Student: The target is ribosomal protein S18 alanine N-acetyltransferase from Desulfuromonas.

Target sequence: MAEVPSPSEIRPATAADLPAILAVEQSCYSQPWSEVQFRDELGTPHAHLDLLLIDGDLAGYHCWWLLCGELHVLNLATAPCFRRRGVAAALLEEALRQGAAVGMERALLEVRAGNDGAIRLYRRFGFVESGRRKGYYPDGEDALLMEKASGSRSTGRLG

Starting minibinder: MTEEELKKEVEELAKELKPLFDRRREHAEKNGREENASLFSDEQFELMIDRYYKRQLKKLEAANA

Predicted structure:
């Protein structure tokens, strides 16, 4: 289900949001991004850091770059207590909408080959496998490269 | 605009973007969260710049036709 519960809001992050972002990041990853890394994204040209809030609580965030006509999905996280509510889908949809509005020609990402949930999400949005890096991660897991071409439509929208 | 002017603009853009790609790659490698590190390799950077240049050149050639 792609729709988030109401009331909800997607907006750009500011530095004031960093404590909440860091708490979610630490709950999602054994090796989280640092505060400095998030601050760098806030100050980086072409970088976007979007938040999704449900009833004022941080439910997820999405760090993405849009440059050279290409959108790069870099960090897409859902707080554990908000999983399975369409948070990641809503954040991804918003970034792709913004990219399309300014003439994005493709979107790109890389994901662990065993992350079936994320891969299914990306496929629903029209991403297809474009490459694979065997044994890329330190634990020997492959990286799956995925891309979405300009004009591809999500097939998950049924009226 | 000429093809030479376009090439120079793309070279300047690449100079701006290369440090961003390098920082992201180094971050991913050092953090142990290696999502997207392969997208920020020198090879992928050059491919992105080349794709961008070729698209802009096609637009320039169409505009001059």
């Amino acid at each position: 289900m792609a729709e988030v519960p109401s009331p909800s809001e997607i907006r750009p992050a500011t530095a004031a949001d960093l404590p909440a972002i860091l708490a979610v990041e630490q709950s999602c990853y054994s090796q989280p991004w640092s505060e400095v890394q998030f601050r760098d994204e806030l100050g980086t040209p072409h970088a976007h850091l979007d938040l999704l809030l449900i009833d004022g609580d941080l439910a997820g965030y999405h760090c993405w770059w849009l440059l050279c006509g290409e959108l790069h999905v870099l960090n897409l996280a859902t707080a554990p207590c908000f999983r399975r509510r369409g948070v990641a889908a809503a954040l991804l949809e918003e970034a792709l909408r913004q990219g399309a509005a300014v003439g994005m020609e493709r979107a790109l990402l890389e994901v662990r080959a065993g992350n079936d949930g994320a891969i299914r999400l990306y496929r629903r949005f029209g991403f297809v496998e474009s490459g694979r890096r065997k044994g890329y991660y330190p634990d020997g897991e492959d990286a799956l490269l995925m891309e979405k071409a300009s004009g591809s439509r999500s097939t998950g929208r049924l009226g | 605009m000429t093809e030479e002017e376009l090439k120079k603009e793309v070279e300047e853009l690449a100079k701006e973007l290369k440090p961003l790609f390098d920082r992201r790659r180094e971050h991913a490698e050092k953090n142990g969260r290696e999502e997207n590190a392969s997208l920020f390799s020198d090879e992928q950077f050059e491919l992105m710049i080349d794709r961008y240049y070729k698209r802009q050149l096609k637009k320039l050639e169409a505009a001059n036709a």

Tutor: Every structure and effect we discuss comes from a model's prediction, not from a measurement.

Student: The first variant has G32A, E35R and I49E. Binder loop residue G32 grazes target Q31, E35 grazes E110, R112 and Y137, and I49, on the second helix, brushes C68. What happens?

Tutor: It is predicted to bind far worse, with no reliable placement on the target. Losing glycine's flexibility or putting arginine near target R112 might hurt, but the substitutions can't be separated.

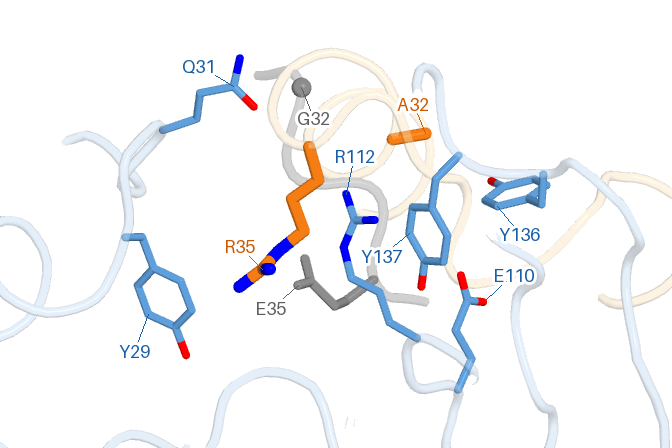
E35R and G32A overlaid on the earlier pose near target Q31, E110, R112 and Y137, with old side chains gray, new ones orange and target residues blue. Throughout, dashed lines are the polar contacts of just the one model drawn; only those that persist from model to model count as bonds in the text.

Student: What about F40V, in the loop? The phenylalanine rests against target W65 and L74.

Tutor: Predicted binding hardly changes. Valine makes no lasting contact, so the ring seems dispensable here. We keep the starting design.

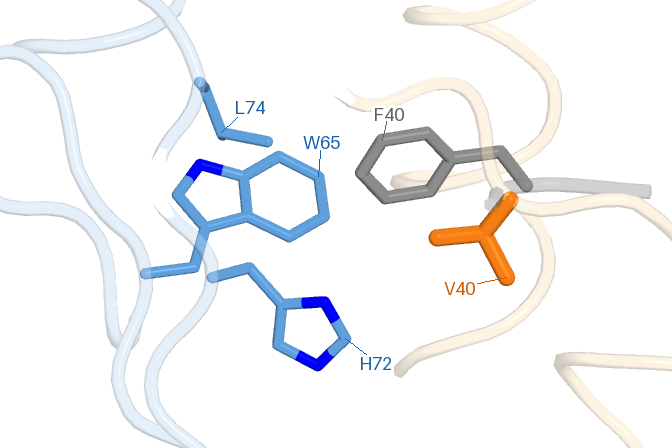
F40V beside target W65, H72 and L74.

Student: And N31F with L39F? N31, on the first helix, hydrogen bonds to the backbone of target P32, and loop residue L39 lies against E110.

Tutor: The model finds binding about as likely as before. F31 only skims target Q31, F39 meets H72, and binder R55 loses its salt bridge to E105. Gains and losses may cancel, and neither substitution stays.

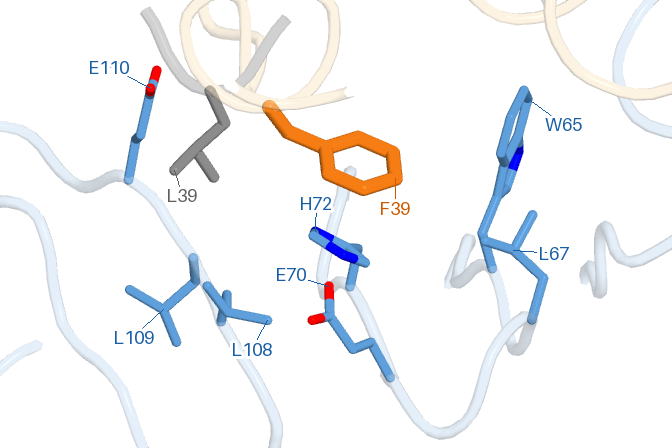
L39F near target H72, L108 and E110.

Student: Next come L17F, M48L and R55M. L17 touches target L67, and M48 touches L67 and C68. R55 hydrogen bonds to the C68 backbone and forms salt bridges with E70 and E105.

Tutor: This variant is far less likely to bind, by the model, and has no dependable pose. Methionine cannot replace arginine's polar bonds, but reshaping the hydrophobic contact around L67 could also be responsible.

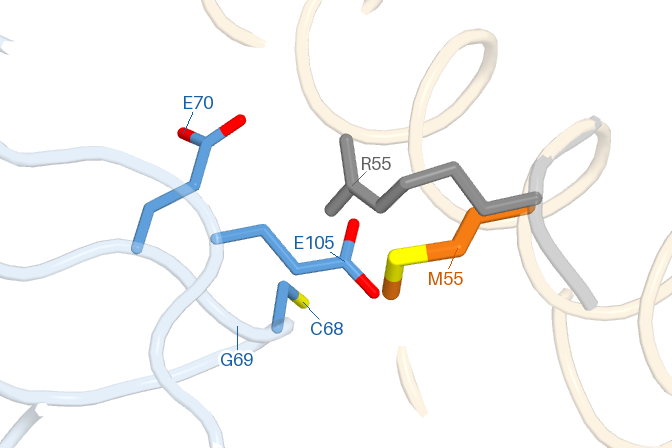
R55M overlaid on the earlier pose near target C68, E70 and E105.

Student: How about R33N with F40M? Loop residue R33 pairs with target E25 and leans on Y29 and Q31, while F40 covers W65 and L74.

Tutor: Predicted binding is far worse, and the model can't settle on a placement. Asparagine lacks the charge and reach for the E25 salt bridge, though methionine may contribute too.

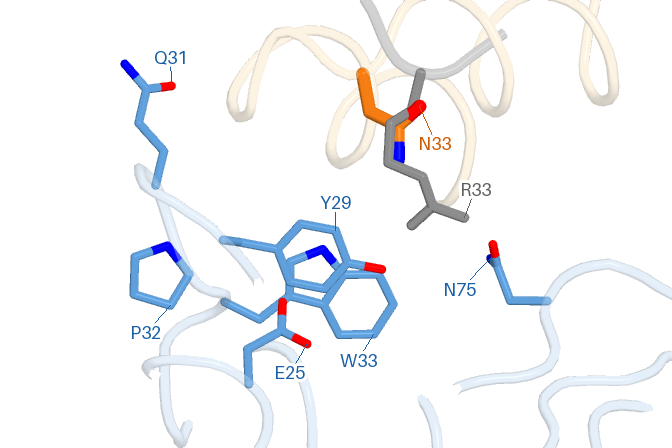
R33N near target E25, Y29 and Q31.

Student: On the first helix, what do L20Y, H27Y and N31V do? L20 touches target T44 and W65, H27 touches Q37, and N31 bonds to the P32 backbone.

Tutor: Together they are predicted to bind better, and this becomes the working design. Y20 keeps leucine's contacts and adds P45 and H46. Y27 lies along V36, Q37 and D40, hydrogen bonding to D40, while V31 has no steady partner. The larger rings plausibly cover more surface, but no substitution can take the credit alone.

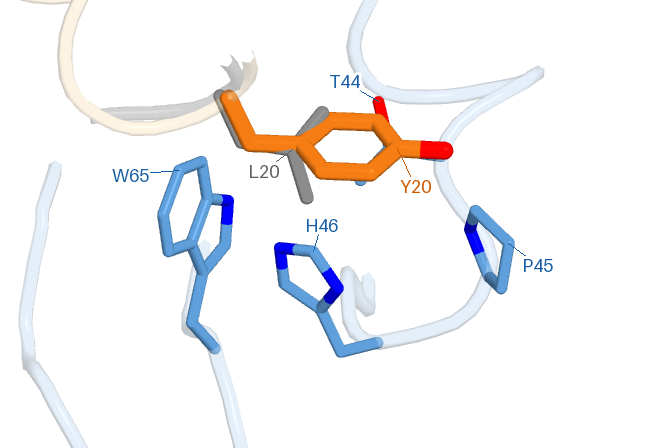
L20Y beside target T44, P45, H46 and W65.

Student: Now R33K, F40M and I49L. Here R33 pairs with target E25, bonds to the Q31 backbone and touches P32 and W33. F40 sits on W65 and L74, and I49 brushes C68.

Tutor: By the model, binding is far less likely. The binder shifts: K33 lands against Y136, M40 grazes H72, L49 still brushes C68, and L17 leaves target L67. Keeping a positive charge at 33 doesn't preserve the pose, but both variants with F40M also change R33, so the cause is ambiguous.

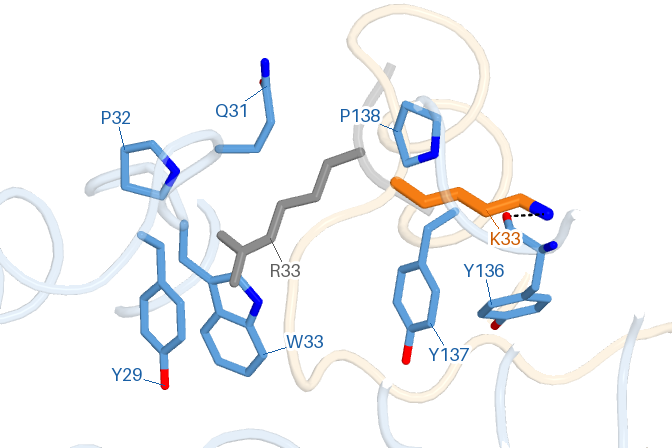
R33K amid target Q31, P32, W33 and Y136.

Student: What of F21W with R24Q, on the first helix? F21 contacts target W65 and L67. R24 lies against W33 and W65 and forms a salt bridge with E41.

Tutor: The pair is predicted to bind better and enters the working design. W21 now meets H72, Q24 stays on W65, binder R23 hydrogen bonds to T44, and L39 reaches L145. The salt bridge to E41 goes, as does Y20's contact with W65. A bigger ring beside a shorter, neutral side chain may seat the helix better overall.

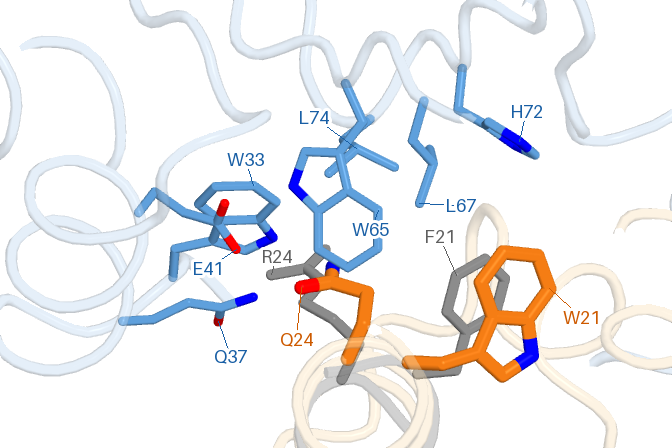
R24Q and F21W near target E41, W65, L67 and H72.

Student: Then R33H? In this working design, R33 has no steady target contact.

Tutor: Predicted binding stays level. H33 hydrogen bonds to the backbones of target Y136 and Y137, without evident benefit. Arginine is therefore replaceable in this context, although we keep it.

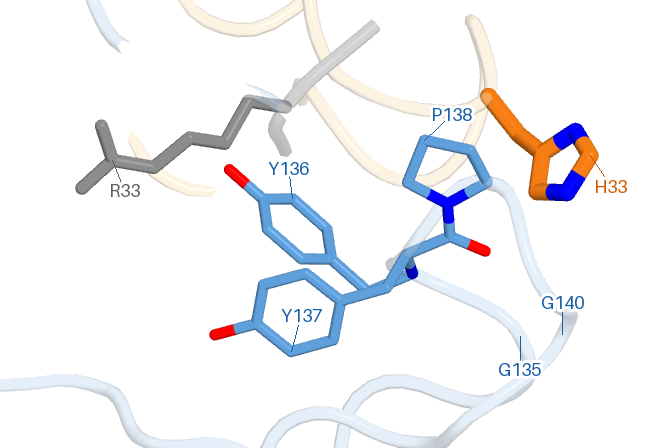
R33H near target Y136 and Y137, with the old binder overlaid on the new pose.

Student: And Y20K? The tyrosine spreads across target T44, P45 and H46.

Tutor: That one is predicted to bind far worse. Lysine retains only H46, and a new salt bridge from binder R23 to D40 doesn't compensate. Since leucine also serves here in earlier designs, this patch probably prefers a broad, uncharged surface to a thin, charged chain.

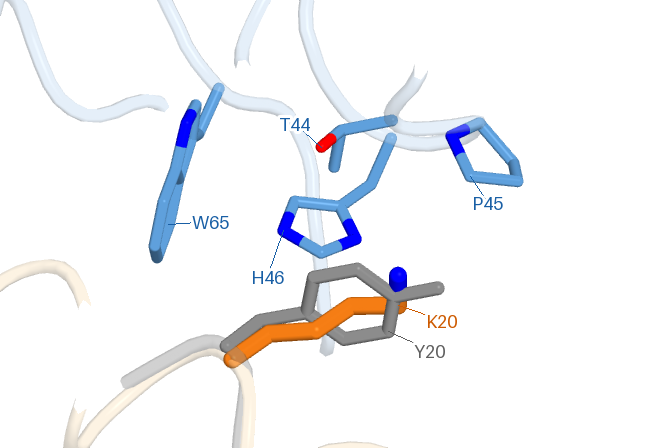
Y20K beside target T44, P45 and H46.

Student: What does S38L do? This loop serine now only skims target E110, R133 and Y136.

Tutor: It makes binding more likely, by the model, and joins the working design. Leucine nestles against R133, Y136 and L145, and its backbone hydrogen bonds to E110 and Y136. Elsewhere, Y20 regains W65, and Q24 bonds to E41 and touches L74. Leucine probably fills space that serine leaves open, steadying the loop.

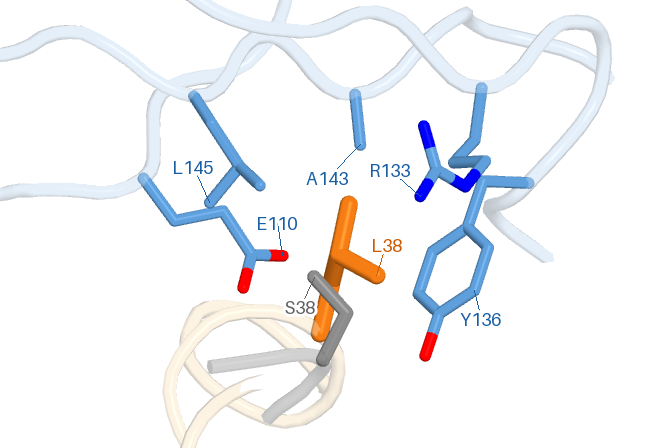
S38L among target E110, R133, Y136 and L145.

Student: Consider Y27N with R51Q. Y27 touches target Q37 and bonds to D40. R51, on the second helix, pairs with E70 but also lies against the positively charged R106.

Tutor: The model makes this less likely to bind. N27 keeps only Q37. Q51 hydrogen bonds to R106 but gives up the E70 salt bridge, and binder E43 loses its bridge to R133. Relieving the like-charge contact apparently doesn't offset these losses.

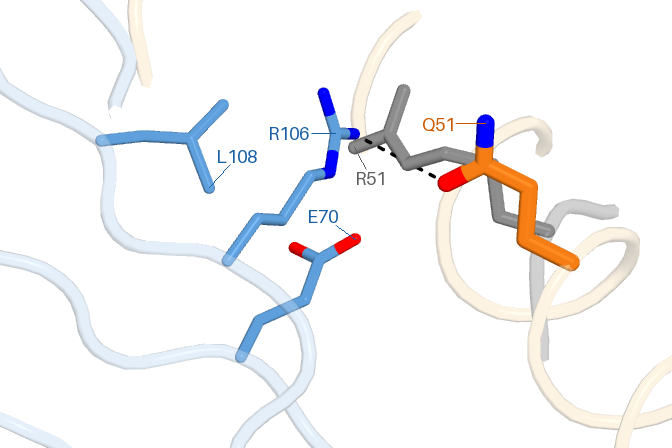
R51Q near target E70, R106 and L108.

Student: How do L39R, F40Y and R55A fare? L39 sits among target H72, L108, L109 and L145, its backbone bonded to E110. F40 covers W65 and L74, and R55 touches E105 and bonds to the C68 backbone.

Tutor: They are predicted to bind worse. R39 makes only glancing contacts and A55 no steady ones, while Y40 keeps its neighbors and adds a hydrogen bond to H72. A charge in leucine's largely hydrophobic site could explain it, as could losing R55.

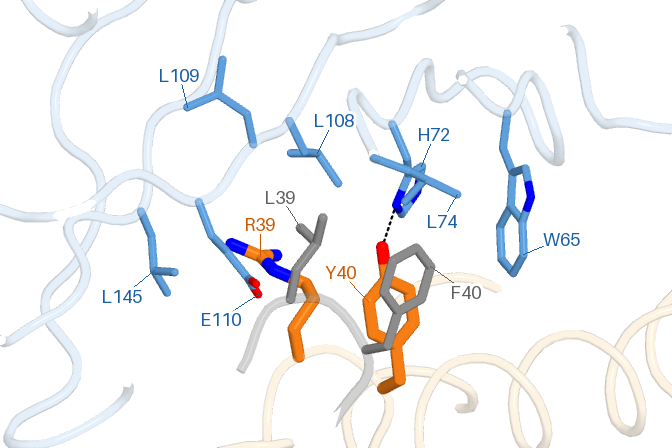
L39R and F40Y near target W65, H72, L74, L108 and L145.

Student: What about Q24I? The glutamine bonds to target E41 and rests on W65 and L74.

Tutor: There is no real change in predicted binding. Isoleucine keeps W65 and L74 without the hydrogen bond, suggesting that the bond is optional. Q24 stays.

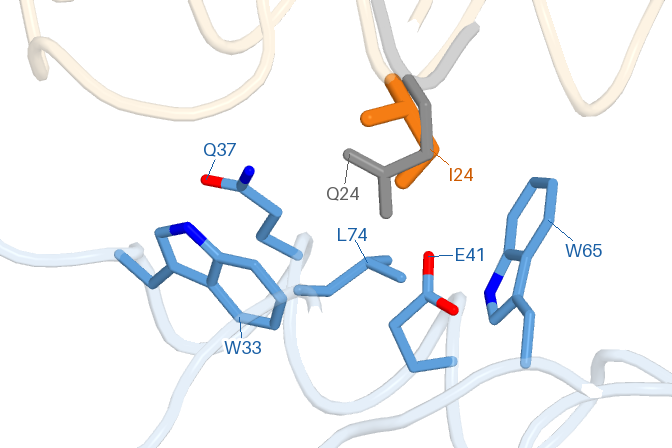
Q24I near target E41, W65 and L74.

Student: And Y27N alone, replacing the ring that touches target Q37 and bonds to D40?

Tutor: It is about as likely to bind, by the model. Asparagine touches only Q37, so the D40 bond seems to add little. That points to R51Q as the likelier cause of the earlier pair's decline. The working design is unchanged.

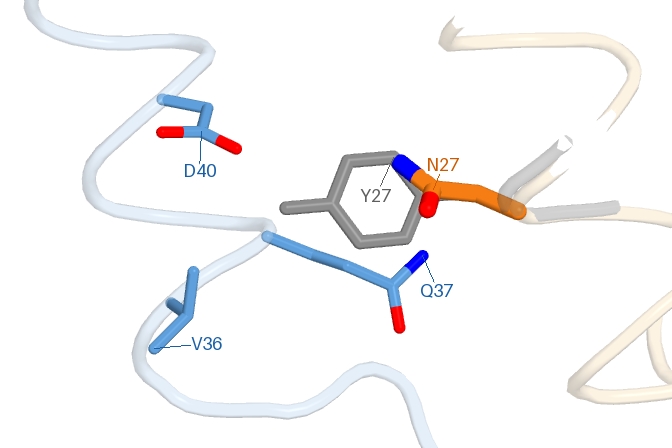
Y27N beside target V36, Q37 and D40.

Student: What if that tyrosine, against target Q37 and D40, is changed by Y27R?

Tutor: Predicted binding is again similar. Arginine keeps Q37 and forms a salt bridge with D40, perhaps too exposed to water to add much. Y27 remains.

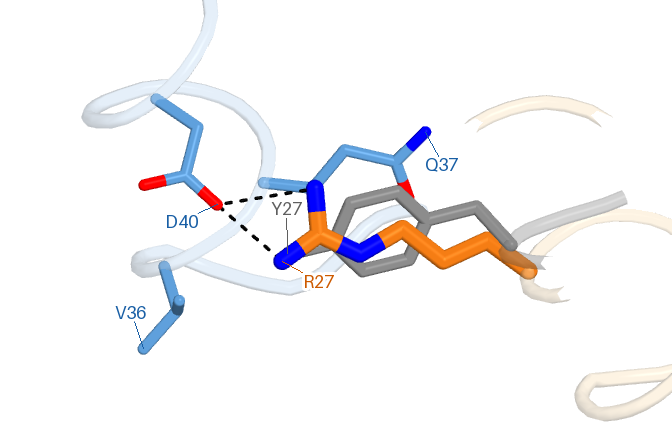
Y27R beside target V36, Q37 and D40.

Student: What about R23K with E34D? R23 touches target D40 and bonds to T44, and loop residue E34 lies against Y137 and P138.

Tutor: The prediction barely moves. K23 forms a salt bridge with D40, and D34 with R112, but they replace existing contacts, so the trade may be even. Neither is kept.

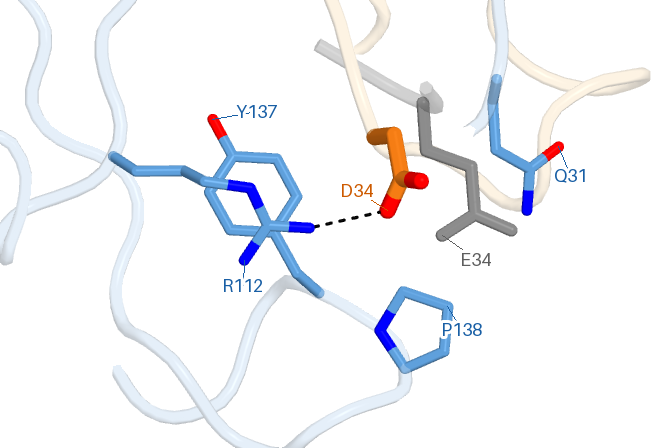
E34D near target R112, Y137 and P138.

Student: Which design is best overall?

Tutor: The one carrying L20Y, F21W, R24Q, H27Y, N31V and S38L. It is predicted to bind far better than the start, with a confidently modelled interface.

Final sequence: MTEEELKKEVEELAKELKPYWDRQREYAEKVGREENALLFSDEQFELMIDRYYKRQLKKLEAANA

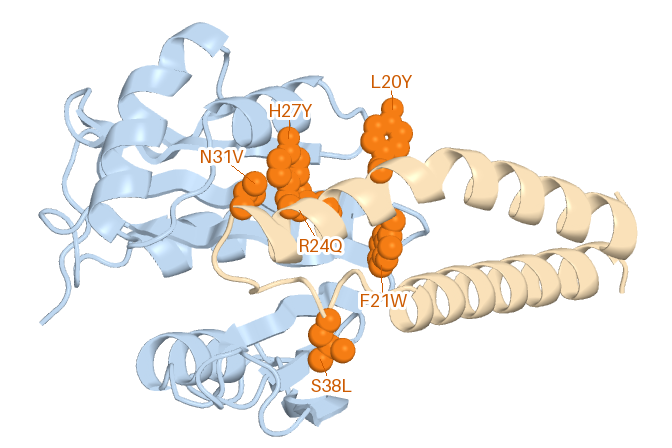
The final complex, with the target pale blue, the binder pale orange and side chains that differ from the start as orange spheres.

Student: So what does this target want from a binder?

Tutor: The predictions most clearly favor a broad, uncharged side chain such as tyrosine at binder position 20, over target T44, P45 and H46, and leucine at 38, against R133, Y136 and L145. They also favor W21 by target H72 together with a neutral residue at 24, over W65 and L74. Arginine at 51, paired with target E70, appears useful. With less certainty, they support keeping 39 hydrophobic and R55 beside the C68 backbone.

Position 27 tolerates varied side chains, and extra salt bridges around target D40 bring no clear predicted gain. Avoid lysine at 20, and be wary of glutamine at 51, arginine at 39, and changing R33 together with F40M.